A minibinder against a GNAT family N-acetyltransferase

An arginine at the head of a proline-rich loop is the landmark of this site on a GNAT family N-acetyltransferase from Streptosporangiales. A second, glycine-rich loop and a helix lie nearby. The structures here are computed, and every statement about binding is a prediction drawn from them, with nothing measured.

Target sequence: MTTALLADLVDDAGLFPPTSLPMRDALARHLADADAGSPVLTHRFLCPTSRLDDLRRHLPDRPLRLGLIVDGPGEPDLTGLPGVTVDTVEVRLPSGPVPPQRNHPDAPAEPEGLASASARRLAPWLPEGARLFVEVTPDALPMWTEPGVGLKVRCGGLEPKAFPSAHLLGHFIRYCARHGVPFKATAGLHHAVRHPDPSFGVYRHGFLNLLLATCAAVEDRDPVPVLELGDPAQLVRLARAVSPPEARRARALFVCYGSCNTAAPLDDLAELGLIDRPAAAGAGAERTA

Starting binder, 63 residues: MSAYDFYDDNGELDIAKFAEYLEERYPGPEHEELRRWAIDRAKNTKDPEEVNSILFYAYIDAR

Predicted complex (target, then binder):
């Protein structure tokens, strides 16, 4: 059974590239997904803090679970958002050394320590009940983490160097497993199965590869061979062998990932036979032979 | 506001606009090192999301 493994896996990143939907269209798709009720989708809408005024202008007349992507200075103004619950806050810190902090002279300047120090400074403004995820690069992992703070790893982007190797990603997953640190993944996870992208000269990571590699890591097994699997049949066999307790341990660690196209992960999983085909698939997409 | 407010239609960072923002938001000699750091890092990246992280860091440092 893969239900415990796949539930609440995919955040709605429809506002973000490459899809980059206008706010009205992104919210409409989000609500349509909610009405269809797929258990694989988290039904959390990811919104950059810089777009909150736009969200207010298009706010639906229904409850909305929100994940904030901090993309600018200042504490976000969350007033005027009736029915919105902020579940997560995601921040990215500079990738290189920063100047000495005048108000915090003992704070570390290197990225490895900055995540933990920044989490302490952010806690007072976090919405009640919201989880904080701090984006890190897998070659600059923190030496410690604050309890209740997760990490975020970027799995691809607009340039070949934005794609971590399977070894770096495995190092990150193993770190999280060893330290009990929950994580989110982002960017470049367009399909379930690892595959080459010749136009970029990279391998694109698969979200199912990450999930099963996390299963390996929580059982103190090497995640890298799983990240490197390109054979869908092998991945499906691994997925079907995961017990519900193993799935729960892995999912306590690999919390979710964001997808700009919420239909694509469902289509992939249905094609692999791991979920039933989505009932809401468009009429013109089916059965044309 | 985000980093994308400082990019032109060609995808180039408007350094003068970015520097003007930093001077207005973080004025005075006590923030000179922060402003210089932010400008230097923004010039040396092609990733607007790295510039977002610079803007966020400057906010928490100055607070």

That arginine, the target's Arg92, forms salt bridges with the binder's Asp47 and Glu50. The binder's third helix runs across the site, while its second lies along the target's Pro94 to Pro99. Every mutation is in the binder, and each variant is compared with the reference, the best design so far, initially this one.

1. D61H leaves predicted binding about the same. Asp61, in the third helix, rests against the target's Gln101. Histidine reaches the target helix instead, contacting Ala117 and hydrogen bonding to Ser118 and Arg121. Elsewhere, the binder's Tyr57 trades the target's Gln101 for Leu114, and its Ile60 gains Leu122, but its Arg63 loses a hydrogen bond to Asn103. Gains and losses may simply cancel, and the reference is unchanged.

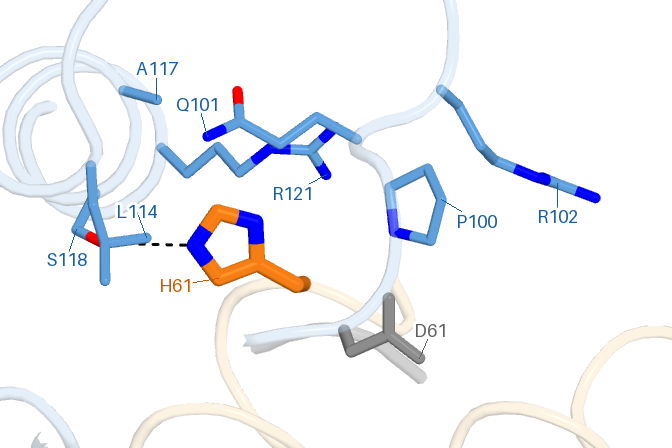
D61H near the target's Gln101, Ala117, Ser118 and Arg121, with the old side chain gray, the new one orange and target residues blue. Only one of the repeated predictions is pictured each time, with dashes for its possible hydrogen bonds; some don't hold up in repeat predictions, and the text doesn't count them.

2. F56A is predicted to weaken binding. Phe56 extends from the third helix into a hydrophobic patch formed by the target's Val70, Val91, Leu93 and Leu122. Alanine only grazes that region, and the binder's Met1 also leaves the target's Pro73. Small gains by the binder's Tyr59 and Ile60 apparently cannot replace the ring in this setting, so phenylalanine stays.

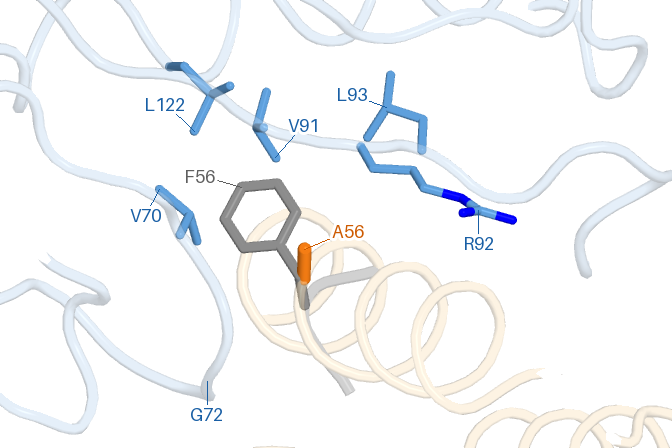
F56A with the target's Val70, Val91, Leu93 and Leu122.

3. Together, Y26I and I54R are computed to be strongly unfavorable. Loop residue Tyr26 only brushes the target's Pro73, as Ile54 of the third helix does Pro94, and the variant cannot be placed reliably on the target. Such slight contacts do not explain the result. Either residue might support the binder's own fold, and both are retained.

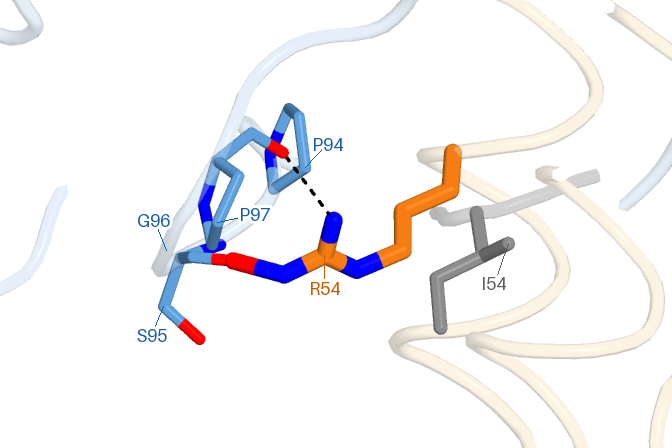
I54R beside the target's Pro94, Ser95, Gly96 and Pro97.

4. With Y59K, binding is predicted to weaken. Tyr59, in the third helix, lies against the target's Pro73 and Gly74, a flat stretch well suited to an aromatic ring. Lysine is flexible and charged, and probably covers it poorly, although the variant's placement is too uncertain to show new contacts. It is set aside.

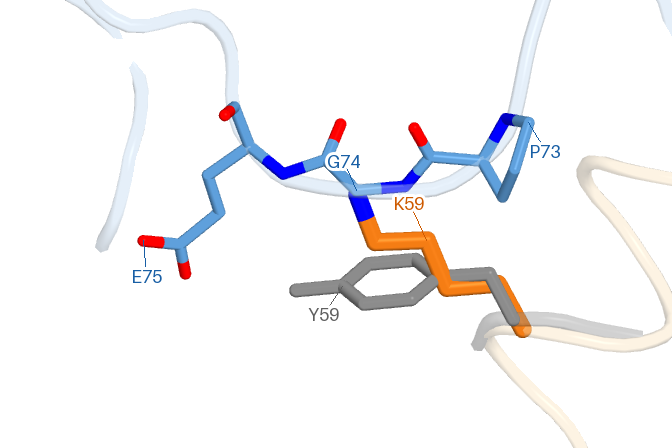
Y59K, laid onto the earlier design's pose, near the target's Pro73, Gly74 and Glu75.

5. The pair R41K and F56D is predicted to weaken binding greatly. Arg41, in the second helix, touches the target's Gly96 and hydrogen bonds to the Pro97 backbone, which the shorter lysine may not reach. Aspartate at 56 would put a charge against the hydrophobic patch, a likely heavy cost. No dependable arrangement emerges and the effects cannot be separated; neither mutation is kept.

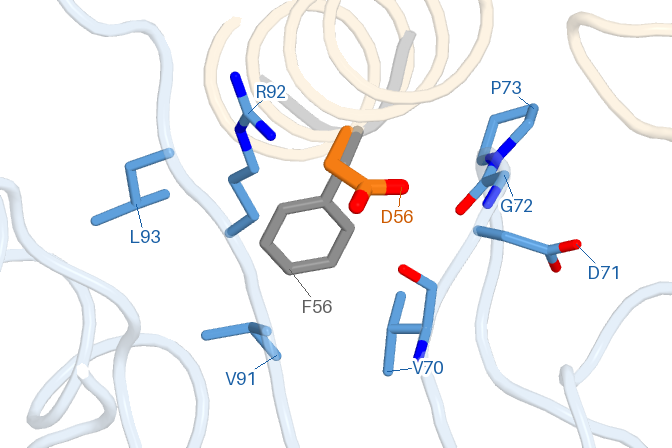
F56D, laid onto the earlier design's pose, with the target's Val70, Val91, Arg92 and Leu93.

6. Combining S2K with R41M is computed to be unfavorable. Ser2, near the binder's amino terminus, touches the target's Asp71. Lysine might seem a good partner for that acid, but methionine at 41 cannot donate arginine's hydrogen bond to Pro97. With the complex poorly defined, either mutation could be responsible, and the reference stands.

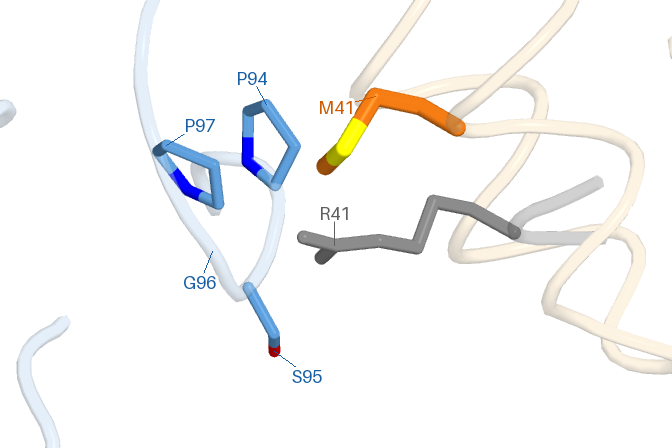
R41M alongside the target's Pro94, Ser95, Gly96 and Pro97.

7. E33A with L34N is predicted to weaken binding sharply. Both sit in the second helix by the target's Pro99, which Glu33 contacts and Leu34 hardly reaches. Alanine shortens the first side chain, while asparagine, polar and a poor helix former, may unsettle the fold. The model gives no trustworthy placement to check this against, and both are dropped.

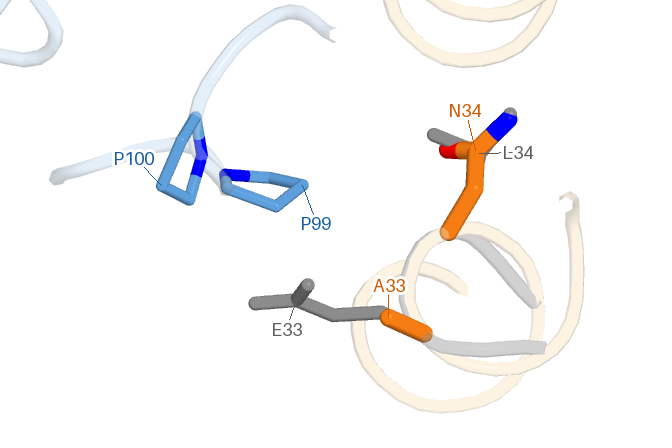
E33A and L34N, laid onto the earlier design's pose, near the target's Pro99 and Pro100.

8. Y59V is computed to be unfavorable. Valine is hydrophobic, but it is short and branched, with no ring to lay over the target's Pro73 and Gly74. Its contacts are uncertain, yet taken with the lysine result this suggests that the position needs a broad surface. Tyrosine remains.

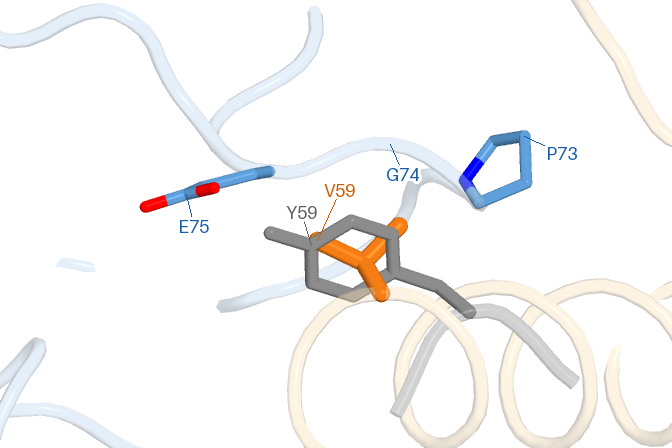
Y59V facing the target's Pro73, Gly74 and Glu75.

9. For E30I plus Y59L, the computed effect is very unfavorable. Glu30, in a binder loop, contacts the target's Arg102, and isoleucine removes an acid from beside that positive charge. Leucine again takes the ring away from Pro73 and Gly74. Both losses could matter, but the complex is unresolved and neither is isolated, so the starting design remains the reference.

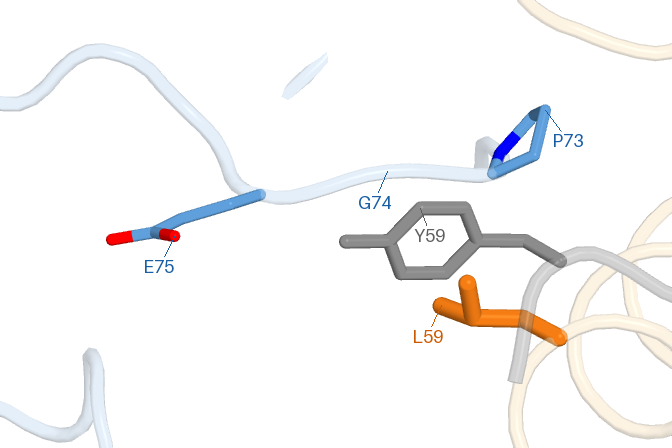
Y59L next to the target's Pro73, Gly74 and Glu75.

10. R25N and S53A together are predicted to strengthen binding. Position 25, in the first helix, has no persistent target contact with either side chain. Ala53 sits against the target's Arg92, Leu93 and Pro94 just as serine did, and may suit both its helix and this snug, largely nonpolar spot better. The binder's Tyr57 gains the target's Leu114 but lets go of Pro99, and its Ile60 leaves Arg121, so the contacts offer no clear explanation. Both mutations enter the new reference.

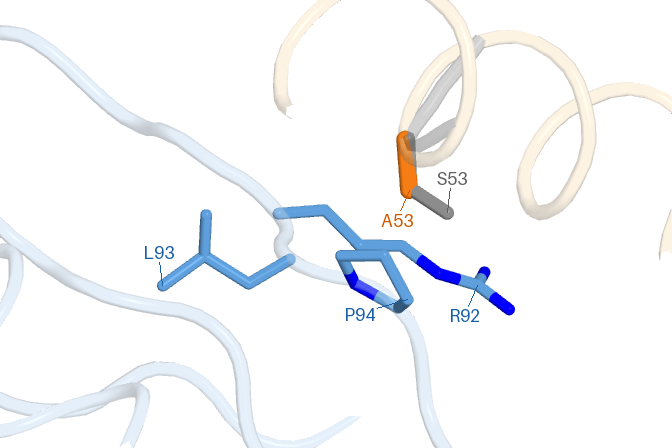
S53A against the target's Arg92, Leu93 and Pro94.

11. Pairing Y59W with D61H is computed to be favorable. Tryptophan keeps the target's Pro73 and Gly74 and extends to Glu75, Leu122 and Trp125, linking the loop to the helix. Asp61 is by now only loosely engaged, whereas histidine contacts the target's Leu114, Ala117 and Arg121 and hydrogen bonds to Ser118. The binder's Tyr57 recovers its hydrogen bond to Pro99, and Ile60 meets the target's Arg121 and Leu122. D61H alone made little difference earlier, which hints at the larger ring, but that was on another background. Both are carried forward.

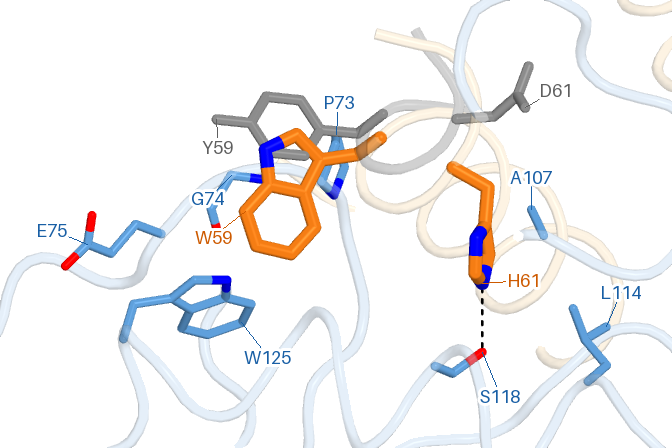
Y59W and D61H with the target's Pro73, Gly74, Glu75, Leu114, Ser118 and Trp125.

12. The combination of A3P, N52G and A62L is predicted to strengthen binding. Pro3 settles against the target's Asp71, which alanine only skimmed, while Gly52 largely gives up asparagine's contact with it. Leu62, at the end of the third helix, finds a nonpolar partner in the target's Pro99. The binder's Glu49 gains a salt bridge to Arg154, and its His61 adds contact with Gln101 and a backbone hydrogen bond to Arg102. These gains apparently outweigh contacts lost by the binder's Ser2, Glu33 and Ile60. All three mutations join the reference, with no way to apportion credit.

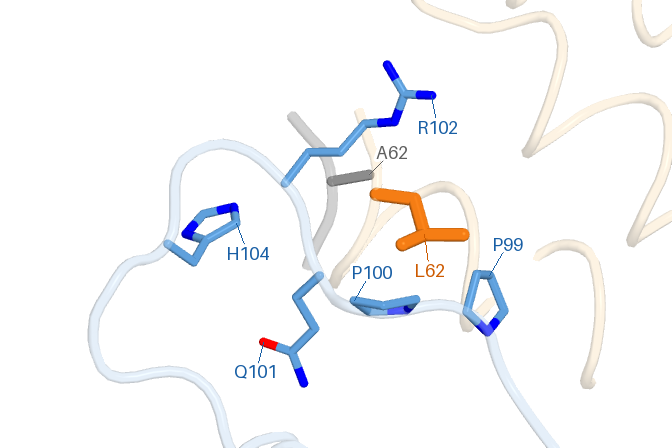
A62L near the target's Pro99, Pro100, Gln101 and Arg102.

13. R63K is computed to be essentially neutral. In this reference the binder's last residue makes only glancing contact with the target's Arg102, and lysine does the same while preserving the charge. The binder's Trp37 loses touch with Pro94, at no evident cost. Arginine is retained.

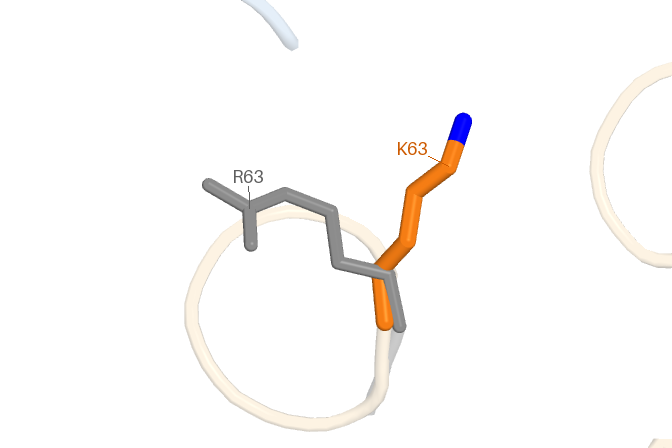
R63K, with no target residue close enough to be drawn.

14. Made on the current reference, F56A is predicted to strengthen binding. Alanine keeps the target's Val70 but gives up Val91, Leu93 and Leu122. Meanwhile the binder's Tyr4 reaches Pro17, and its Tyr21 and Asn25 close on Pro73, although Trp37 loses Pro94 and Arg41 a hydrogen bond to the Ser95 backbone. The same mutation was unfavorable in variant 2. Perhaps, with Trp59 now covering the target's Leu122, the ring is dispensable and its removal lets the binder settle differently. The mutation is kept.

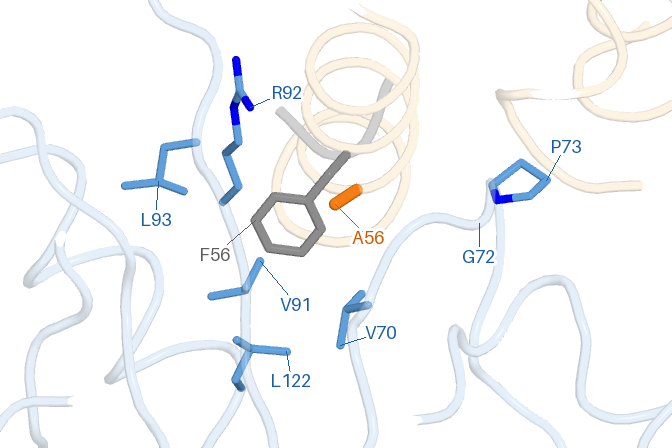
F56A with the target's Val70, Pro73, Val91, Leu93 and Leu122.

Variant 14 is the best design overall, carrying A3P, R25N, N52G, S53A, F56A, Y59W, D61H and A62L. Its interface is modelled with confidence, and it is predicted to bind far more strongly than the start.

Final sequence: MSPYDFYDDNGELDIAKFAEYLEENYPGPEHEELRRWAIDRAKNTKDPEEVGAILAYAWIHLR

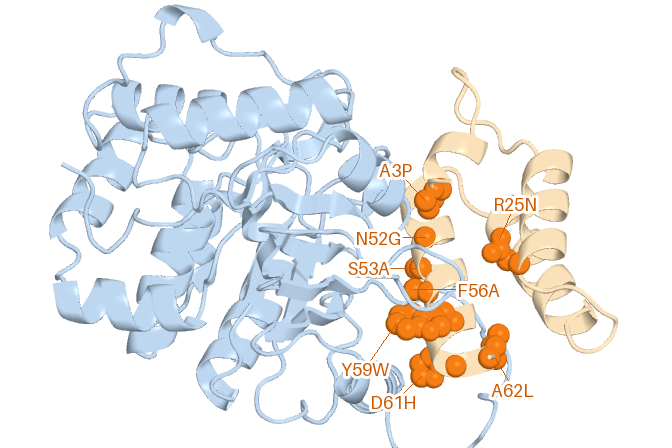
The final complex, with the target pale blue, the binder pale orange and side chains that differ from the start as orange spheres.

The predictions favor a binder whose third helix spans both target loops and the target helix. Position 59 wants a large aromatic, with tryptophan reaching from the target's Pro73 to Trp125. Beside it, Ile60 and His61 cover the target helix, the histidine hydrogen bonding to Ser118. The proline-rich loop takes Trp37, Tyr57 and Leu62 against its nonpolar surface, with the aromatics also hydrogen bonding to its backbone, and a small alanine fits at 53. Acids at 47 and 50 pair with the target's Arg92, and one at 49 with Arg154, though these were never varied.

Size at 56 depends on context: phenylalanine is favored in the starting design, alanine once the surrounding positions have changed. The predictions argue against lysine or small aliphatic residues at 59. More tentatively, since these mutations came in pairs, they discourage a charge at 56, replacing Arg41, and disturbing hydrophobic residues such as Leu34 and Ile54 that may hold the binder together.